User: A phenylalanine sits one residue from the end of this target's chain, an aromatic ring on a terminal loop. The target is an AraC family transcription regulator from Enterobacterales, possibly just one domain of it, and the binder is an 83-residue minibinder.

Target: MSALTVAVIATAGFSPFHFSVPCIIFGQSMPQPDLFCVEICAEKSGVVLSDIGLSINVEHDLKLLETADIVIVPYWNHPEERPSQALLDALIGAWQRGAEVVGLCLGAYVLAYSGLLDQHRAATHWEFEQDFIERFPAVRLDSNSLYTSDERLINLSFV

Starting binder: SLLNVIRLLIQGVMMMQALVRIAFGRLLERALREAKKSGDWKEERRKRKEIKRNKAEYLEVLNEMMAVLREAEAEEEERERRQ

This is the structural model for those sequences.
Amino acid sequence: MSALTVAVIATAGFSPFHFSVPCIIFGQSMPQPDLFCVEICAEKSGVVLSDIGLSINVEHDLKLLETADIVIVPYWNHPEERPSQALLDALIGAWQRGAEVVGLCLGAYVLAYSGLLDQHRAATHWEFEQDFIERFPAVRLDSNSLYTSDERLINLSFV
Amino acid sequence: SLLNVIRLLIQGVMMMQALVRIAFGRLLERALREAKKSGDWKEERRKRKEIKRNKAEYLEVLNEMMAVLREAEAEEEERERRQ
């Protein structure tokens, strides 16, 4: 059995808190080292700045999403801004290929901007639920769930 | 404030537990598909039970963490009320 590839997406202004957890969980926290392979990607390889002054050097670009088994969008710092079409197209392609696509907290906004969440159940950060409903009326936002999973579209909401 | 630290720790634990359950769920679904292909009825039934247990364990941990957070919020509100 080959390892499942987990792509964790770093966007400009990323939250190190939300970004690091999937890297740790699918990495060294697994009971066996060959179950998952965590790879970090960005829209372009190179330096990506976080929202606290930390920066990381990212080796992979969005081509990783063409083969990843699990794609994680950990955050989205600007809910009112649409992500680049390149990112949205890469997410759509990954989901169409069969990948699981996961939004953490405000990462749900990226999934919603892609159109993938239309007519699907989703969740997002409680403080942003009203804005999310108004911005994405076709999404079935579930304000009573901290976790939603609908046709390989997974969202985690936190209080 | 102390409440903000507690909230971050709880969010981190909740994220870790949810992602662990996503990871195991994906591995169990793959194993279920392989058991179906091979016609191994006992293994298929075993994997279905494991998938159910994996989901149930996640919900239990989630409820425990929410209770801790609610207790911390109540303590902070009481302390603020006394000042």

Reply: Every structure and change in binding discussed here is a computational prediction, with nothing observed experimentally. Each design is compared with the baseline, the best one so far. For now that is the starting binder, which has no reliable placement on the target.

User: Would you expect V20->D to help this binder engage the target?

Reply: No, it is predicted to hinder engagement. The mutation puts a negative charge in place of a small hydrophobic side chain in binder helix 1. Aspartate is costly to bury and a poor helix former, but neither design docks convincingly, so contacts cannot confirm either explanation.

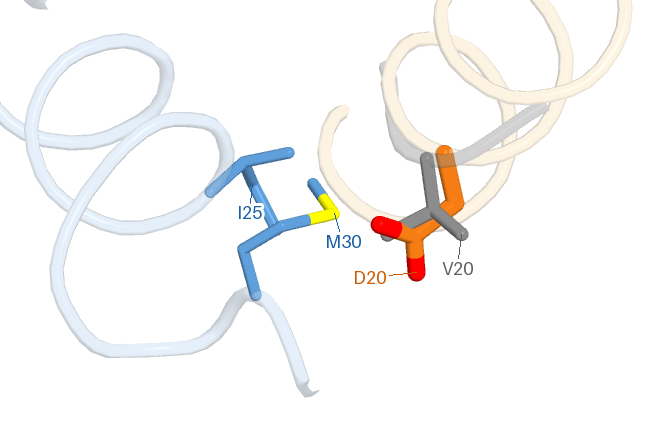
V20->D near target I25 and M30, with the old side chain gray, the new one orange and target residues blue. Only one of the repeated predictions is pictured each time, with dashes for its possible hydrogen bonds; only those that persist from model to model count as bonds in the text.

User: L27->K: good idea or bad idea for binding?

Reply: Bad idea; predicted binding drops. Farther along helix 1, a hydrophobic leucine becomes a flexible, positively charged lysine. The binder's placement remains uncertain, so no particular contact accounts for the drop.

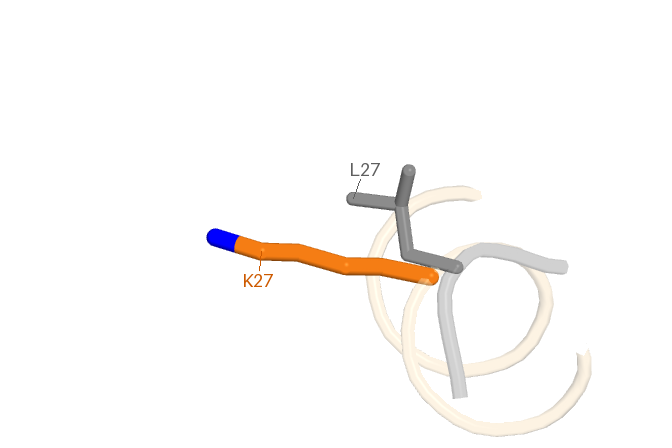
L27->K, with the old binder laid onto the new pose and no target residue close enough to draw.

User: What does A23->P do to the binder's affinity for the target?

Reply: It lowers the computed affinity. Alanine suits a helix, whereas proline lacks the backbone amide hydrogen and tends to cause a kink. A distorted helix 1 is plausible, though there is no trustworthy interface to inspect.

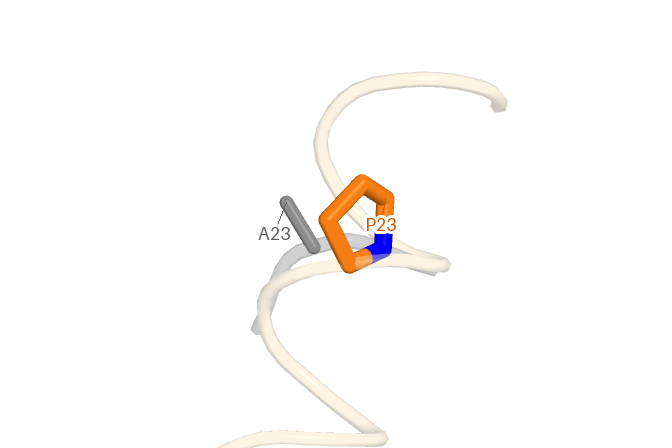
A23->P, with the old binder overlaid on the new pose and no target residue in drawing range.

User: Does L27->M improve binding, or is it a liability?

Reply: It is a predicted liability. Methionine keeps the position hydrophobic but trades leucine's branch for a longer, more flexible chain. Without a settled pose for either, the cause stays open.

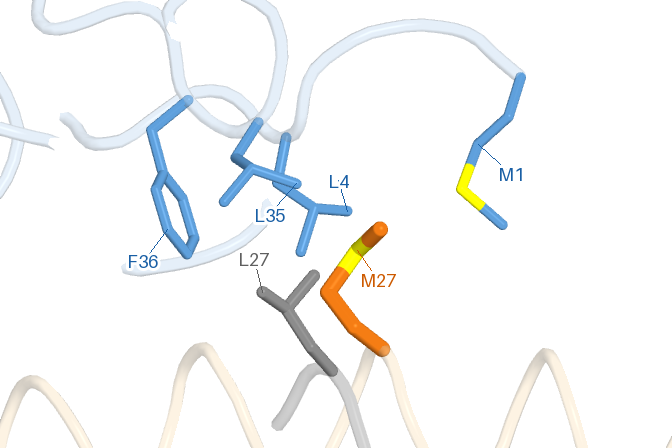
L27->M beside target M1, L4, L35 and F36.

User: Relative to the baseline, is the L27->A design a tighter or a looser binder?

Reply: Looser, as modelled. Alanine is good for a helix but removes most of leucine's nonpolar surface. That loss might matter, although the docking is too uncertain to say what the surface would touch.

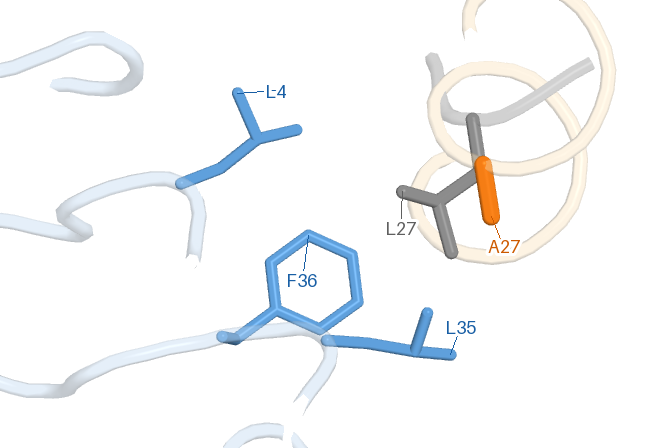
L27->A beside target L4, L35 and F36.

User: Would you expect Q11->L to help engagement?

Reply: No, it is expected to hinder it. A polar glutamine early in helix 1 becomes a hydrophobic residue of similar bulk. The binder still finds no definite seat, and contacts offer no explanation.

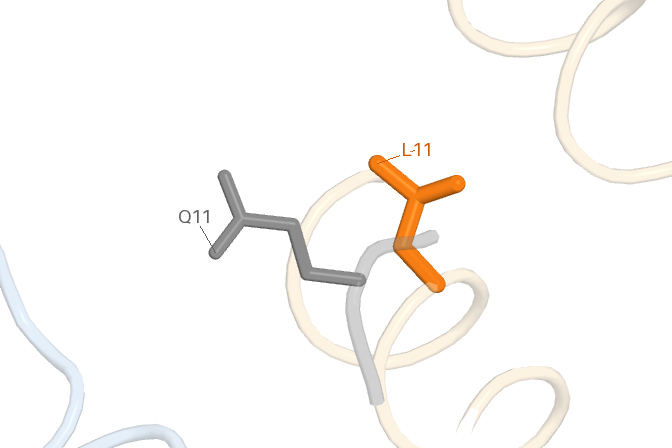
Q11->L, with the old binder superposed on the new pose and no target residue near enough to show.

User: Is L27->W a good or a bad idea?

Reply: A bad one; computed binding falls, again with no dependable pose. Tryptophan adds a large, rigid ring system. Charged, flexible, smaller and larger replacements all trail leucine, suggesting that its particular shape matters here.

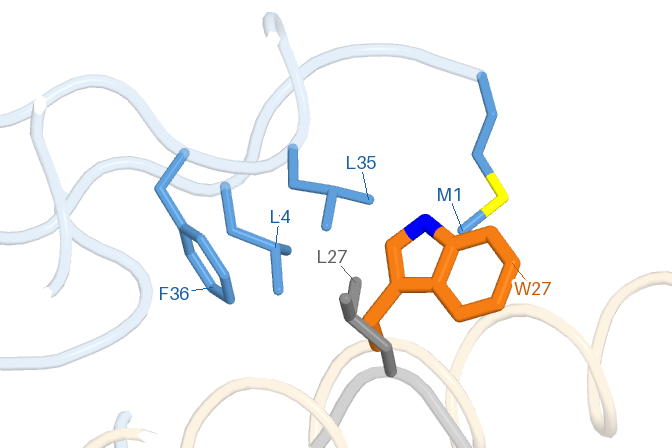
L27->W beside target M1, L4, L35 and F36.

User: What does L19->V do to affinity?

Reply: It lowers predicted affinity, so the starting binder remains the baseline. Valine is shorter than leucine and branches next to the backbone, which suits a helix less well. Either could count in the middle of helix 1, but the unresolved interface cannot distinguish them.

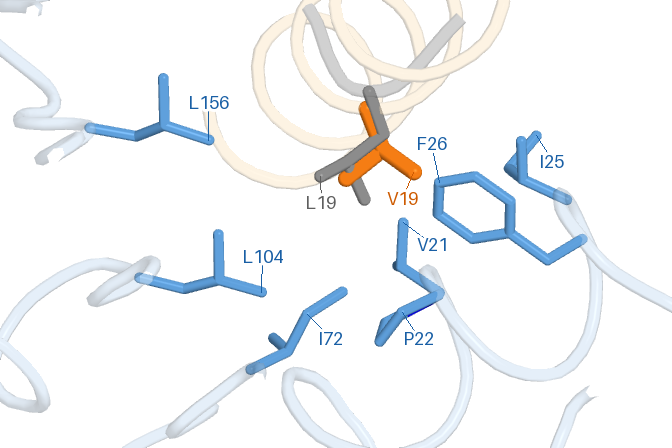
L19->V among target V21, P22, I25, F26, I72, L104 and L156.

User: Does Q11->S improve binding, or is it a liability?

Reply: It improves predicted binding and becomes the baseline. With glutamine there are no reliable contacts; with serine the binder takes up a defined pose. Binder S11 rests against target F158, that phenylalanine on the terminal loop, and forms a hydrogen bond to the backbone of target V159. A short side chain probably lets helix 1 approach the loop more comfortably than glutamine or leucine does, with the hydroxyl offering a partner to the backbone.

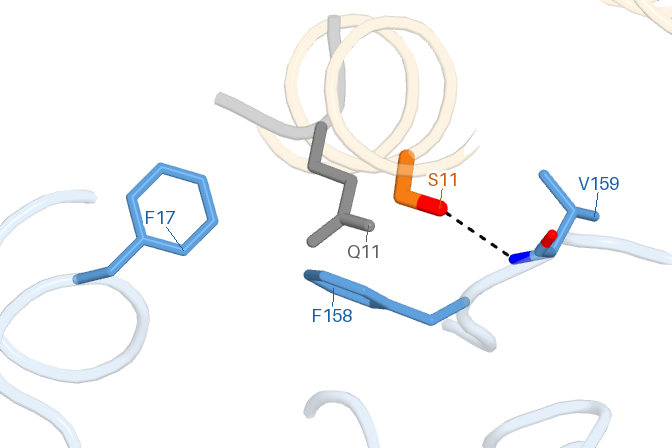
Q11->S beside target F17, F158 and V159.

User: Against that new baseline, is L27->I tighter or looser?

Reply: Looser, by prediction. Binder L27 contacts target L35 and F36, while isoleucine reaches only L35. Elsewhere, binder R26 gains packing against target E100 but loses its hydrogen bond to the target D69 backbone, and binder E34 parts from target M1. Leucine and isoleucine are the same size, so the position of the branch seems to affect the fit to this hydrophobic patch. That agrees with leucine's edge over the other replacements.

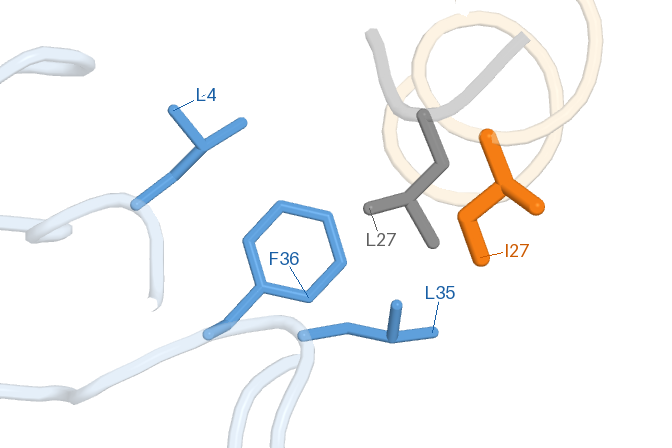
L27->I beside target L4, L35 and F36.

User: Would you expect V61->I to help the binder engage?

Reply: No, modelled engagement weakens. This helix 2 position makes no consistent target contact as valine or as the larger isoleucine. Binder R26 picks up packing against target I70 and E100, while binder R7 loses target V159. These distant changes do not clearly explain the result.

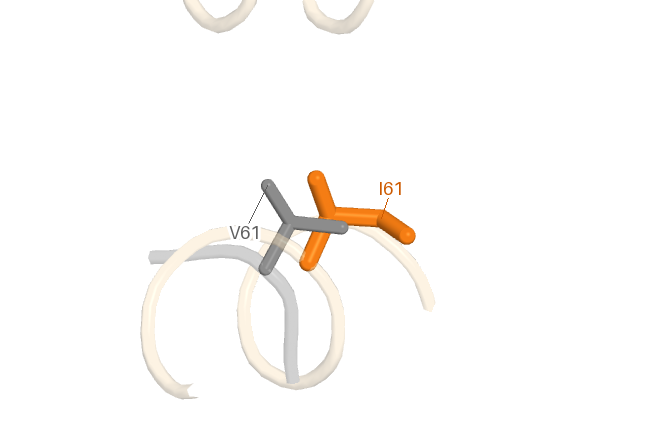
V61->I, with no target residue close enough to draw.

User: Y58->D: good or bad for binding?

Reply: Bad; predicted binding drops. In the baseline, binder Y58 on helix 2 lies against Y147 on a target strand. With aspartate, the binder no longer has a dependable placement. A short, charged side chain is likely a poor substitute for a broad ring meeting another aromatic surface.

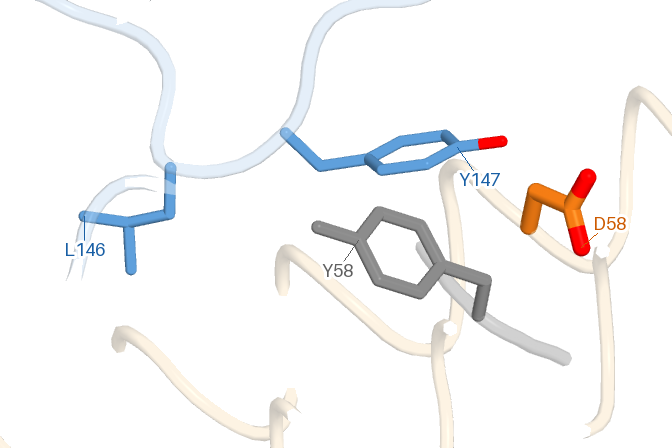
Y58->D near target L146 and Y147.

User: What does S11->Y do to affinity?

Reply: It lowers the expected affinity. Binder S11 touches target F158 and hydrogen-bonds to the V159 backbone, whereas tyrosine leaves the whole pose in doubt. Tyrosine also has a hydroxyl, but carries it at the far end of a bulky ring. Glutamine, leucine and tyrosine differ in polarity yet are all larger than serine, so limited room is the simplest inference.

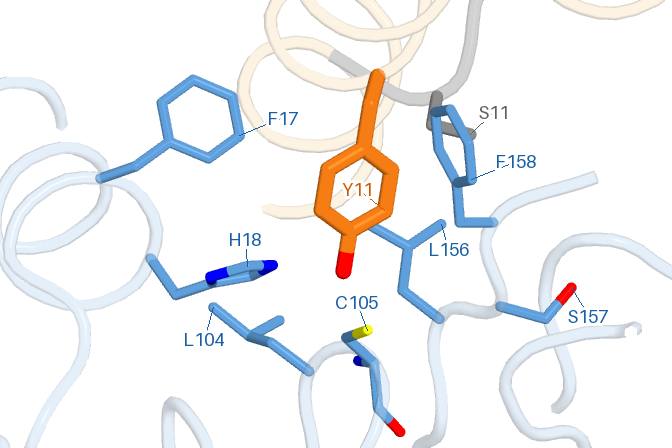
S11->Y among target F17, H18, L104, C105, L156, S157 and F158.

User: Does E57->L improve binding, or is it a liability?

Reply: It improves predicted binding by a large margin and joins Q11->S in the baseline. Binder E57 on helix 2 has no lasting contact with the target, while leucine settles against P31 in a target loop. Proline's nonpolar ring plausibly suits leucine better than a carboxylate that prefers water.

The pose also shifts. Binder M16 gains target V21 and I24, and binder L19 gains target I72. Meanwhile binder R7 leaves target W126 and V159, and binder M14 leaves target L146. The benefit may therefore come from reseating helix 1 on hydrophobic surface as well as from the leucine's own contact.

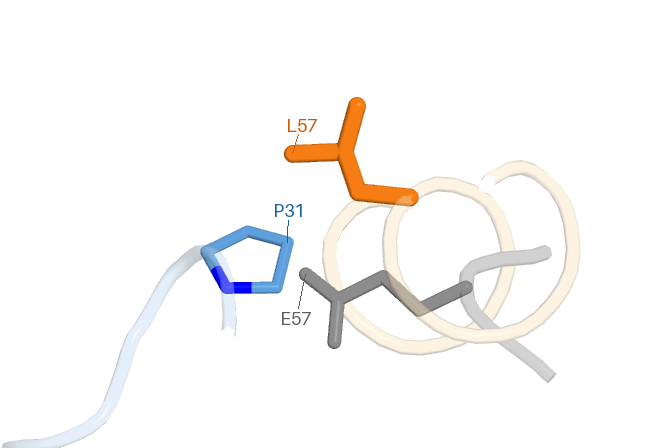
E57->L beside target P31, with the old binder laid onto the new pose.

User: Relative to this baseline, is F24->V tighter or looser?

Reply: It is computed to be looser, so phenylalanine stays. Binder F24 on helix 1 presses against target L35 and F36, but valine keeps no steady hold on the target. Binder V61 also loses target M30 and P31, although binder Y58 gains target I25. Valine appears too short to span the gap that the ring fills, and the effect seems to spread to helix 2.

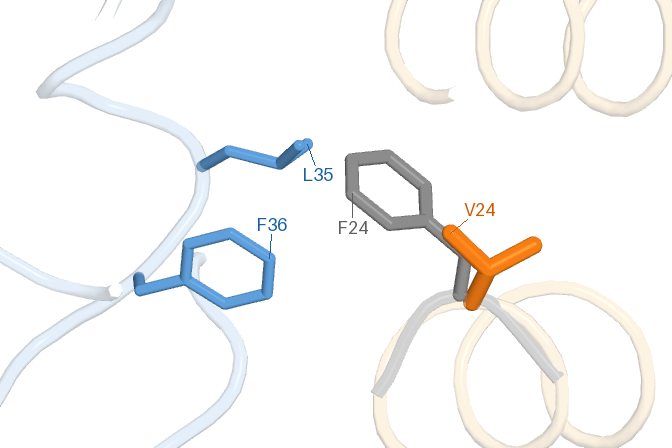
F24->V beside target L35 and F36.

User: Which design comes out best overall?

Reply: Q11->S + E57->L, which is predicted to bind far better than the starting binder and has a confidently modelled interface.

Its sequence: SLLNVIRLLISGVMMMQALVRIAFGRLLERALREAKKSGDWKEERRKRKEIKRNKALYLEVLNEMMAVLREAEAEEEERERRQ

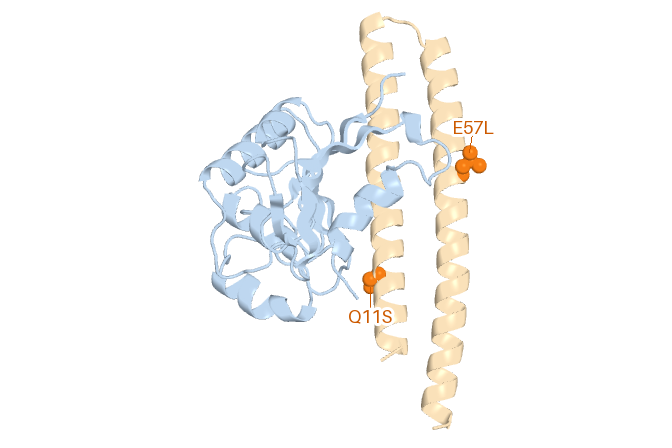
The whole final complex, with the target pale blue, the binder pale orange and the side chains from Q11->S + E57->L as orange spheres.

User: What does this target want from a binder?

Reply: The predictions favor a long hydrophobic face on helix 1. At its center, binder M15 meets target F17, H18, V21, L104, L156 and F158, and binder L19 meets target P22, I25, F26, I72 and L156. Binder M16, V20 and A23 extend that face, and binder F24 and L27 both reach target F36. Position 11 favors a small side chain beside target F158. Serine's hydrogen bond is absent from the final pose, so its size may matter more than its hydroxyl.

On helix 2, they favor nonpolar and aromatic side chains around the target's M30 to Q32 loop. Binder L57, Y58 and V61 all touch target P31, and Y58 hydrogen-bonds to the target Q32 backbone. Polar residues line the rim: binder R26 forms salt bridges with target D69 and E100, and binder R30 hydrogen-bonds to target S2. Binder E29 sits near the like-charged target E100, a possible repulsion. No mutation tests these rim positions, or binder M15 and M16.

The predictions disfavor bulk at binder position 11, valine at 24, aspartate at 58 and every replacement tried for L27, and they much prefer leucine to glutamate at 57. Valine at 19, aspartate at 20, proline at 23 and isoleucine at 61 also fare worse, though those comparisons precede the final pose.